Nanobody substitutions against a PqqD family protein

The surface this nanobody covers is made of strands, an adjoining loop and parts of the neighbouring helices. It belongs to a PqqD family protein from Microbacterium, and the sequence used may be just one domain of that protein. Every structure and outcome here is predicted, and none is measured.

Target sequence: MSSRYAIAPEVAWVDGTDGGRAQSIAYIARLDTAQLFELKDAAWLIWVLLDEGIDTADALRTEVDTLDAVVDFGPDGIEGFLSALEQTGLLVAA

Starting nanobody: QVKLEESGGGLVQAGGSLRLSCAASERSLSTSPMAWFRQAPGAEREFVAVIFSNLDVTYYADSVKGRFTISRDNAKVTVYLQMNNLKREDTAVYFCAVSTSGIVSQDESSFDYWGQGTQVTVSS

Residues are numbered sequentially along each chain, without an antibody numbering scheme. Each step makes substitutions in the incumbent, the best nanobody so far, and is compared with it.

Step 1. What happens with P33V, S53K and D107I together? In the binder's CDR2, S53 hydrogen-bonds to target E38, with both backbone and side chain involved. P33 in CDR1 only grazes that glutamate, and D107 in CDR3 grazes target Q35.

Result: The variant is strongly disfavored by the calculation, which finds no reliable placement for it. Lysine might seem a natural partner for glutamate, but it may be too long to replace a closely held serine. The other substitutions could also be responsible.

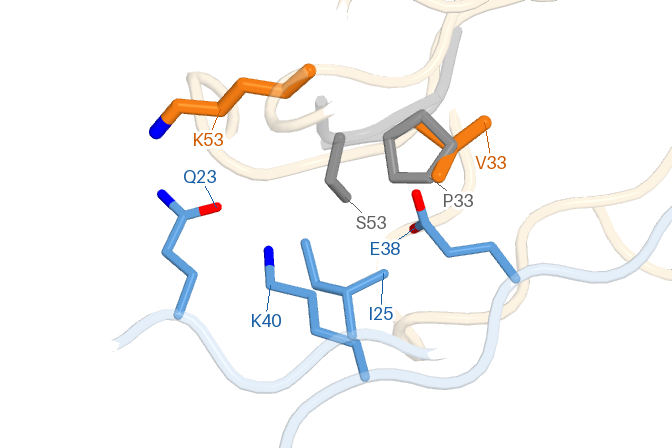
S53K and P33V, laid onto the earlier design's pose near target I25, E38 and K40, with old side chains in gray, new ones in orange and target residues in blue. Only one of the repeated predictions is pictured each time, with dashes for its possible hydrogen bonds; the text counts only contacts that most of the models share.

Step 2. How does the binder fare with S53V, N54G and Y59H, all in CDR2? S53 bonds to target E38, and N54 makes a backbone hydrogen bond with target Y27. Y59 bonds to the backbone of target A34 and rests against L36.

Result: It comes out far behind in the prediction, with no dependable docking. Valine lacks serine's hydroxyl and histidine lacks tyrosine's reach, so several polar links may fail at once.

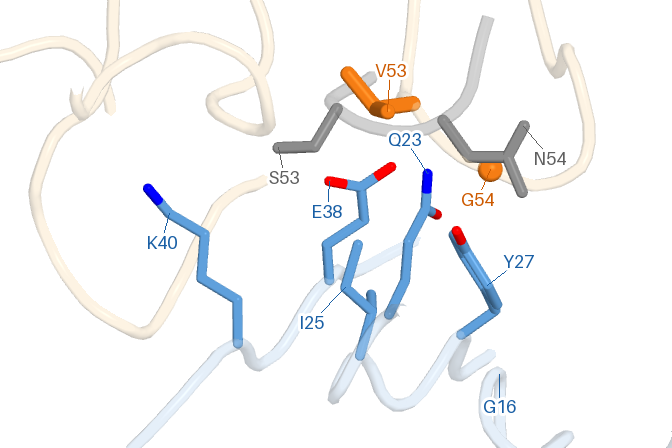
S53V and N54G near target I25, Y27, E38 and K40.

Step 3. What follows from F52K, G102H and Q106Y? The binder's F52 lies against target Y27, L36 and E38. In CDR3, G102 pairs backbone to backbone with target K40, while Q106 touches target L36 and bonds to its backbone.

Result: The design underperforms badly in silico, and its position on the target is uncertain. Putting a charge in place of a well-packed ring is a plausible cause, though it is not tested separately.

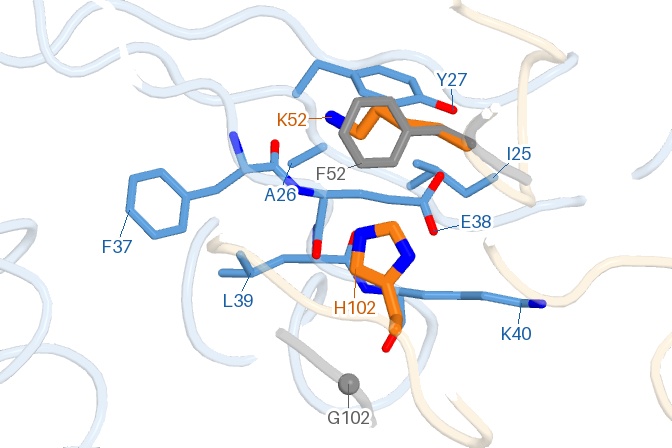
G102H and F52K, laid onto the earlier design's pose near target Y27, F37, E38 and K40.

Step 4. What do S53T, V104T and E108V do? The binder's S53 bonds to target E38, and V104 in CDR3 pairs with the backbone of the same residue. E108, further along CDR3, has no lasting contact with the target.

Result: The calculation strongly favors this variant, and it becomes the incumbent with all three substitutions. T53 keeps the bonds to E38 and adds contact with target I25, T104 keeps the backbone pairing, and V108 makes no steady contact. Elsewhere, binder T31 gains hydrogen bonds to target K40, and binder I103 exchanges contact with target L39 for A43. Threonine may suit position 53 because it retains a hydroxyl while offering a methyl group to I25, but the gain cannot be assigned to any one substitution.

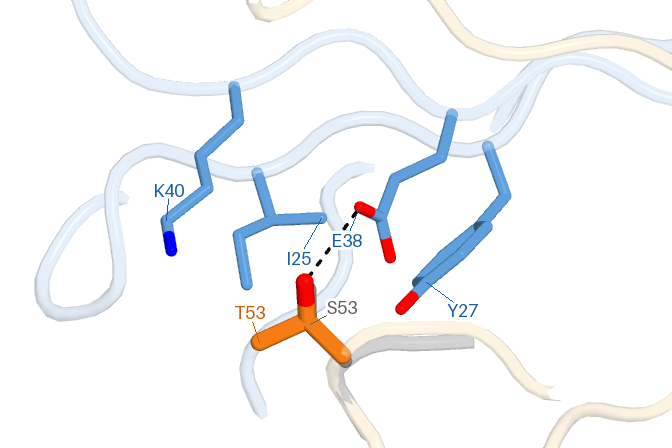
S53T beside target I25, Y27, E38 and K40.

Step 5. What is the effect of T104K alone? The incumbent's T104 holds target E38 through a backbone-to-backbone hydrogen bond.

Result: Binding is predicted to be severely impaired, and no convincing complex forms. A nearby glutamate does not guarantee a salt bridge. Since the existing link runs through the backbone, a long charged side chain may simply obstruct the close approach it needs.

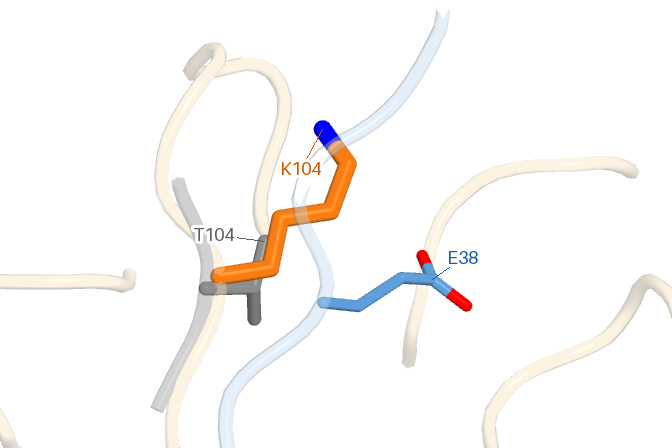
T104K beside target E38.

Step 6. And T104I? This replaces the same backbone partner of target E38 with a nonpolar residue that, like threonine, branches at its first side-chain carbon.

Result: The variant falls far behind in the prediction and cannot be placed with confidence. Loss of the hydroxyl is an incomplete explanation, because valine supports the pairing in the starting design. Isoleucine is one carbon larger than valine, which suggests that space here is tight.

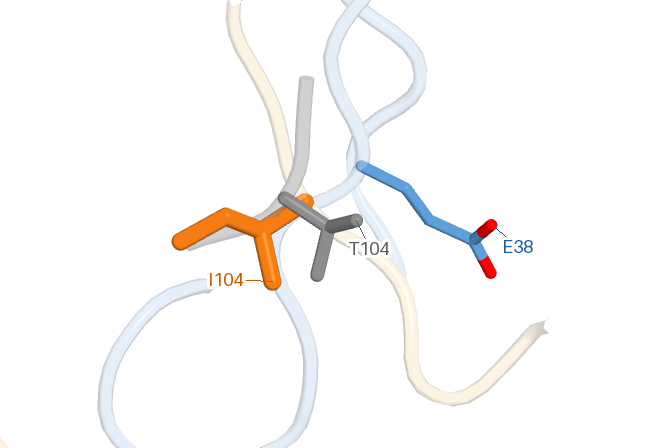
T104I beside target E38.

Step 7. What does Q106V do? In the incumbent, Q106 hydrogen-bonds to the backbone of target L36.

Result: It is heavily disfavored by the calculation, leaving the binding mode unresolved. Valine is shorter and has no side-chain group for hydrogen bonding. As the only substitution, it points to the glutamine amide as a likely anchor on this strand.

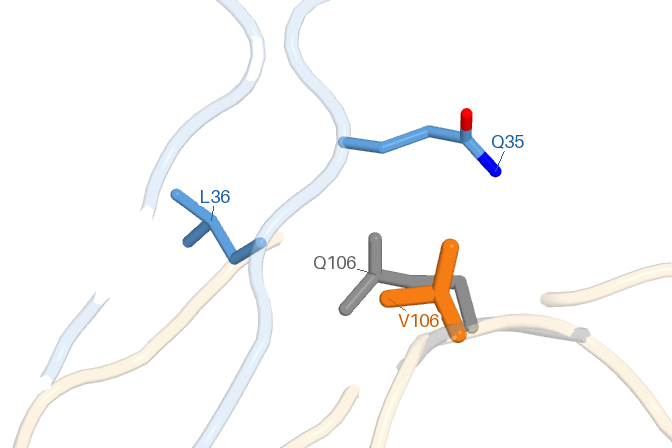
Q106V near target Q35 and L36.

Step 8. How does G102K compare? The binder's G102 has no side chain and meets the target through backbone pairing with K40.

Result: The variant outperforms the incumbent in silico and takes its place. K102 keeps the pairing, lies against target D41 and F81, and forms a salt bridge with D41. Binder T53 now bonds to target K40 as T31 loses its side-chain bond there, while binder N54 adds packing with target Y27 and I103 regains target L39. Lysine probably fits because its hydrocarbon stem can cover the aromatic ring while its charged tip meets the aspartate.

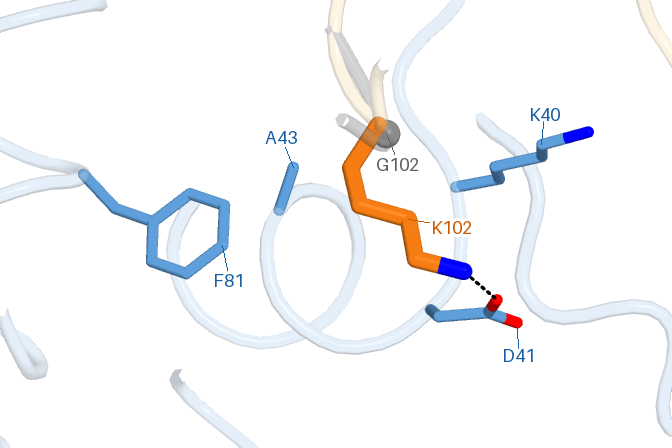
G102K among target K40, D41, A43 and F81.

Step 9. What comes of P33E, Q106H and D107Y? The binder's P33 brushes target E38 and K40, and D107 brushes target Q35. Q106 contacts target L36 and bonds to its backbone.

Result: The design underperforms by a wide margin in silico, without a trustworthy pose. Histidine may not reproduce glutamine's bond, and E33 would bring a negative charge near target E38. These possibilities cannot be separated.

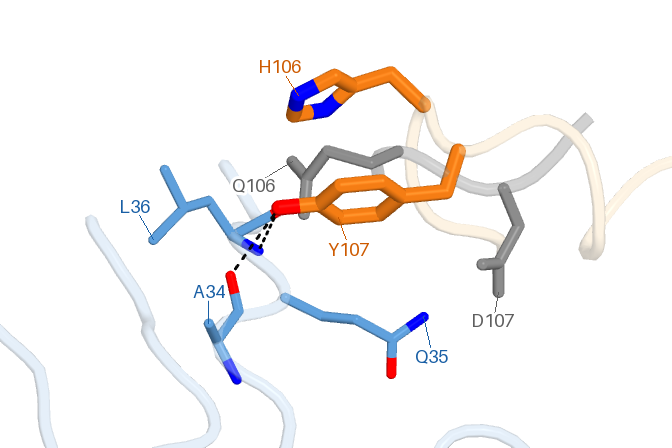
Q106H and D107Y near target A34, Q35 and L36.

Step 10. What about P33V, I103F and Q106K? Binder P33 has only glancing contacts and Q106 bonds to target L36, while I103 nestles among target L39, A43 and L85.

Result: The prediction puts this variant far behind and settles on no clear complex. Phenylalanine is hydrophobic but may be too bulky for the space isoleucine fills. Losing Q106, costly by itself in step 7, could also account for the outcome.

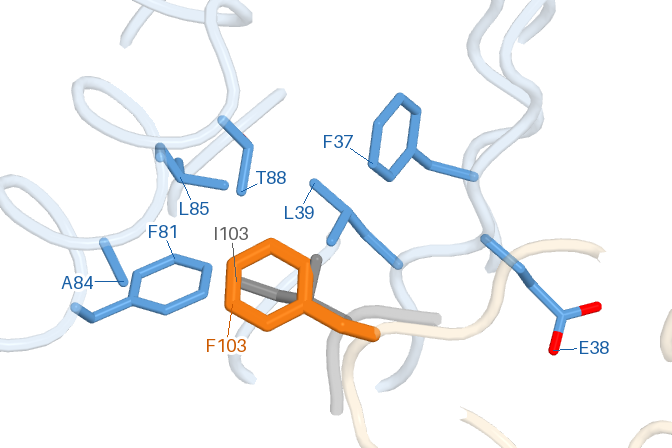
I103F near target L39, F81, A84, L85 and T88.

Step 11. How do T31N, N54R and T104R fare? The binder's T31 makes a backbone hydrogen bond with target K40. N54 makes one with target Y27 and also rests against it, and T104 pairs with target E38.

Result: Together they are predicted to impair binding greatly, and the docking becomes unreliable. Arginine at 104 would fit the crowding suggested by steps 5 and 6, so this says little about positions 31 and 54.

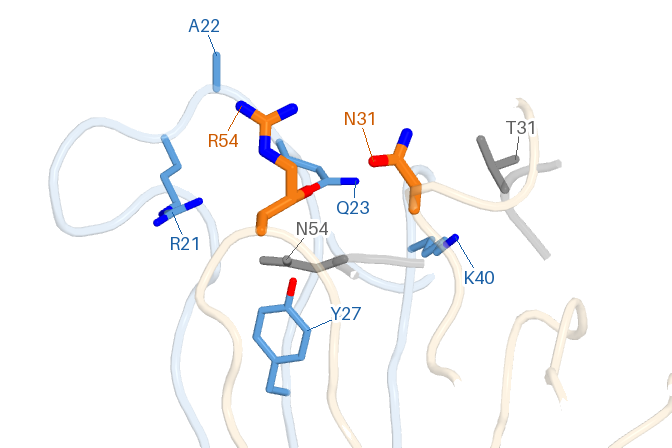
N54R and T31N near target R21, Q23, Y27 and K40.

Step 12. What happens with F52W alone? The ring of binder F52 sits against target Y27, L36 and E38.

Result: The calculation strongly disfavors it and offers no credible pose. Aromatic character is evidently not enough. The larger indole may push apart the CDR2 and target surfaces that phenylalanine fits between.

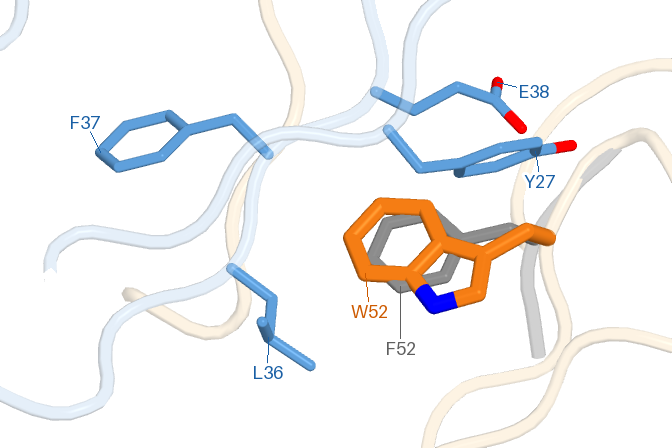
F52W beside target Y27, L36, F37 and E38.

Step 13. What is the outcome of V57S, I103N and T104D? Binder V57 in CDR2 touches target Y27, I103 contacts target L39, A43 and L85, and T104 pairs with target E38.

Result: This variant greatly underperforms in silico, with no well-defined placement. Asparagine would put a polar amide in a hydrophobic patch, and aspartate would sit near the like-charged E38. Either could contribute, as could the smaller residue at 57.

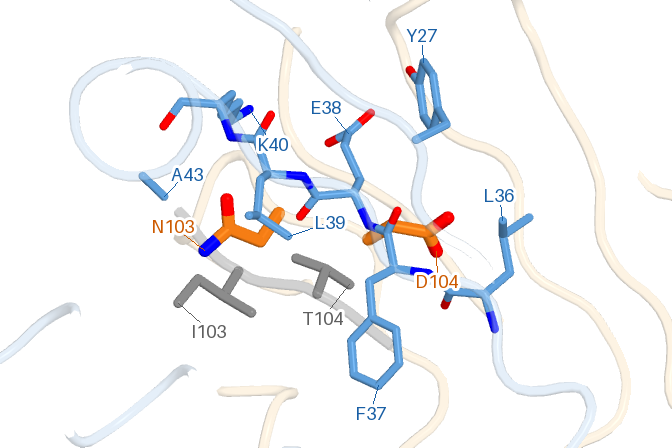
I103N and T104D, laid onto the earlier design's pose near target E38, L39, K40 and A43.

Step 14. What does K102A do? The incumbent's K102 pairs with the backbone of target K40, touches F81 and forms a salt bridge with D41.

Result: It comes out behind in the prediction. A102 keeps the backbone pairing and the F81 contact but loses D41, and binder T53 loses its bond to target K40. With step 8, this suggests that a small residue preserves the pose while lysine's reach and charge add to it.

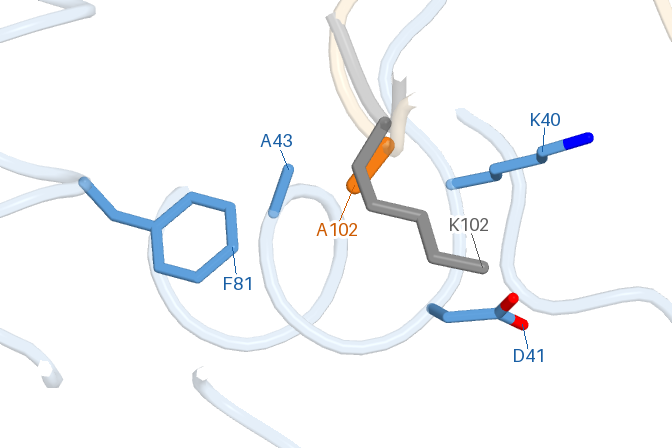
K102A among target K40, D41, A43 and F81.

Step 15. How about K102S, I103D and D107A? Binder K102 bridges to target D41, I103 sits against target L39, A43 and L85, and D107 only skims target Q35.

Result: A large loss of binding is predicted, and the complex is left uncertain. Glycine and alanine at 102 both allow docking, so suspicion falls more on burying an aspartate at 103, although no variant isolates it.

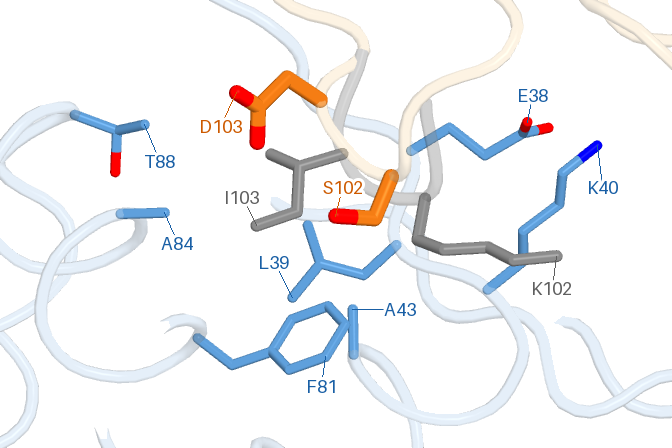
I103D and K102S, laid onto the earlier design's pose near target L39, K40, A43 and F81.

Step 16. What follows from V57S, K102Y and S105D? Binder V57 touches target Y27, K102 engages target K40, D41 and F81, and S105 in CDR3 lies against target F37.

Result: The variant is strongly disfavored by the calculation, though it still docks. S57 and D105 keep their predecessors' contacts. Y102 retains the K40 pairing, touches target D41, A42 and F81, and bonds to the backbone of target D72. The salt bridge disappears, as does the bond from binder T53 to K40. Those losses and a negative charge beside F37 may matter, but the contacts do not fully explain so large a drop.

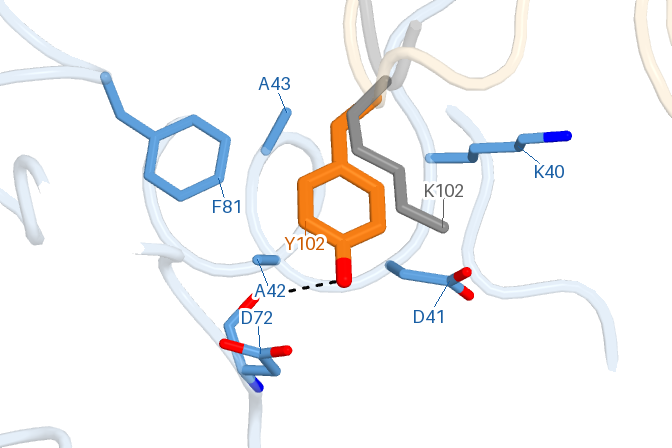
K102Y near target K40, D41, A42, D72 and F81.

Step 17. What do K102W, T104H and S105M do? In the binder's CDR3, K102 bridges to target D41, T104 pairs with target E38, and S105 touches target F37.

Result: The design lands far behind in the prediction, without a secure pose. All three side chains grow and the positive charge at 102 is removed, so crowding along the paired backbone and loss of the salt bridge are both plausible causes.

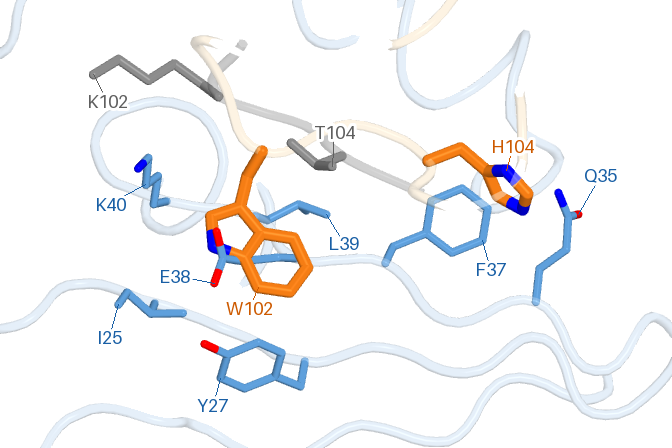
K102W and T104H, laid onto the earlier design's pose near target F37, E38, L39 and K40.

The best design overall is the one from step 8, carrying S53T, G102K, V104T and E108V. It far outperforms the starting nanobody in silico, and its interface is predicted with confidence.

Final nanobody: QVKLEESGGGLVQAGGSLRLSCAASERSLSTSPMAWFRQAPGAEREFVAVIFTNLDVTYYADSVKGRFTISRDNAKVTVYLQMNNLKREDTAVYFCAVSTSKITSQDVSSFDYWGQGTQVTVSS

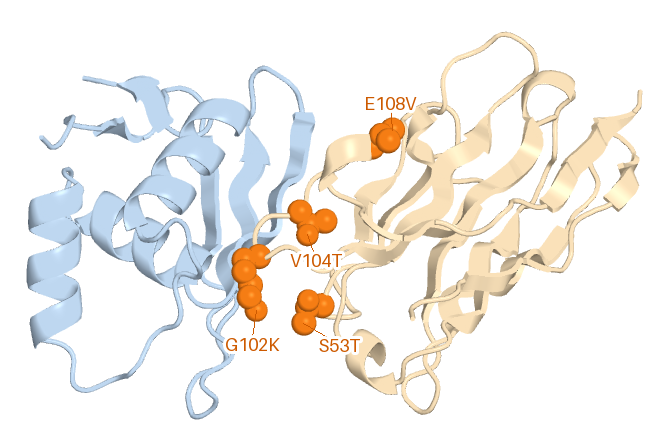
The whole final complex, with the target in pale blue, the binder in pale orange and the side chains that differ from the start as orange spheres.

The predictions favor a binder whose CDR3 runs closely along the target's L36 to K40 strand, pairing through the backbone at binder positions 102 and 104. They favor lysine at 102 to reach target D41, a compact residue such as threonine at 104, and glutamine at 106 to bond to the backbone of target L36. Isoleucine at 103 suits the hydrophobic patch of target L39, A43 and L85, and serine at 105 lies against target F37, though neither position is tested alone.

In CDR2, the favored design has phenylalanine at 52 against target Y27, L36 and E38, and a small hydroxyl-bearing residue at 53 bonding to target E38 and K40. Binder N54 and V57 cover target Y27, Y59 reaches the backbone of target A34, and T31 in CDR1 adds a backbone bond to target K40.

The clearest things to avoid in these predictions are extra bulk at 52 or 104 and removal of the amide at 106 or the charge at 102. Polar or bulky residues at 103 and a negative charge at 105 also look unfavorable, but that evidence comes only from combined substitutions.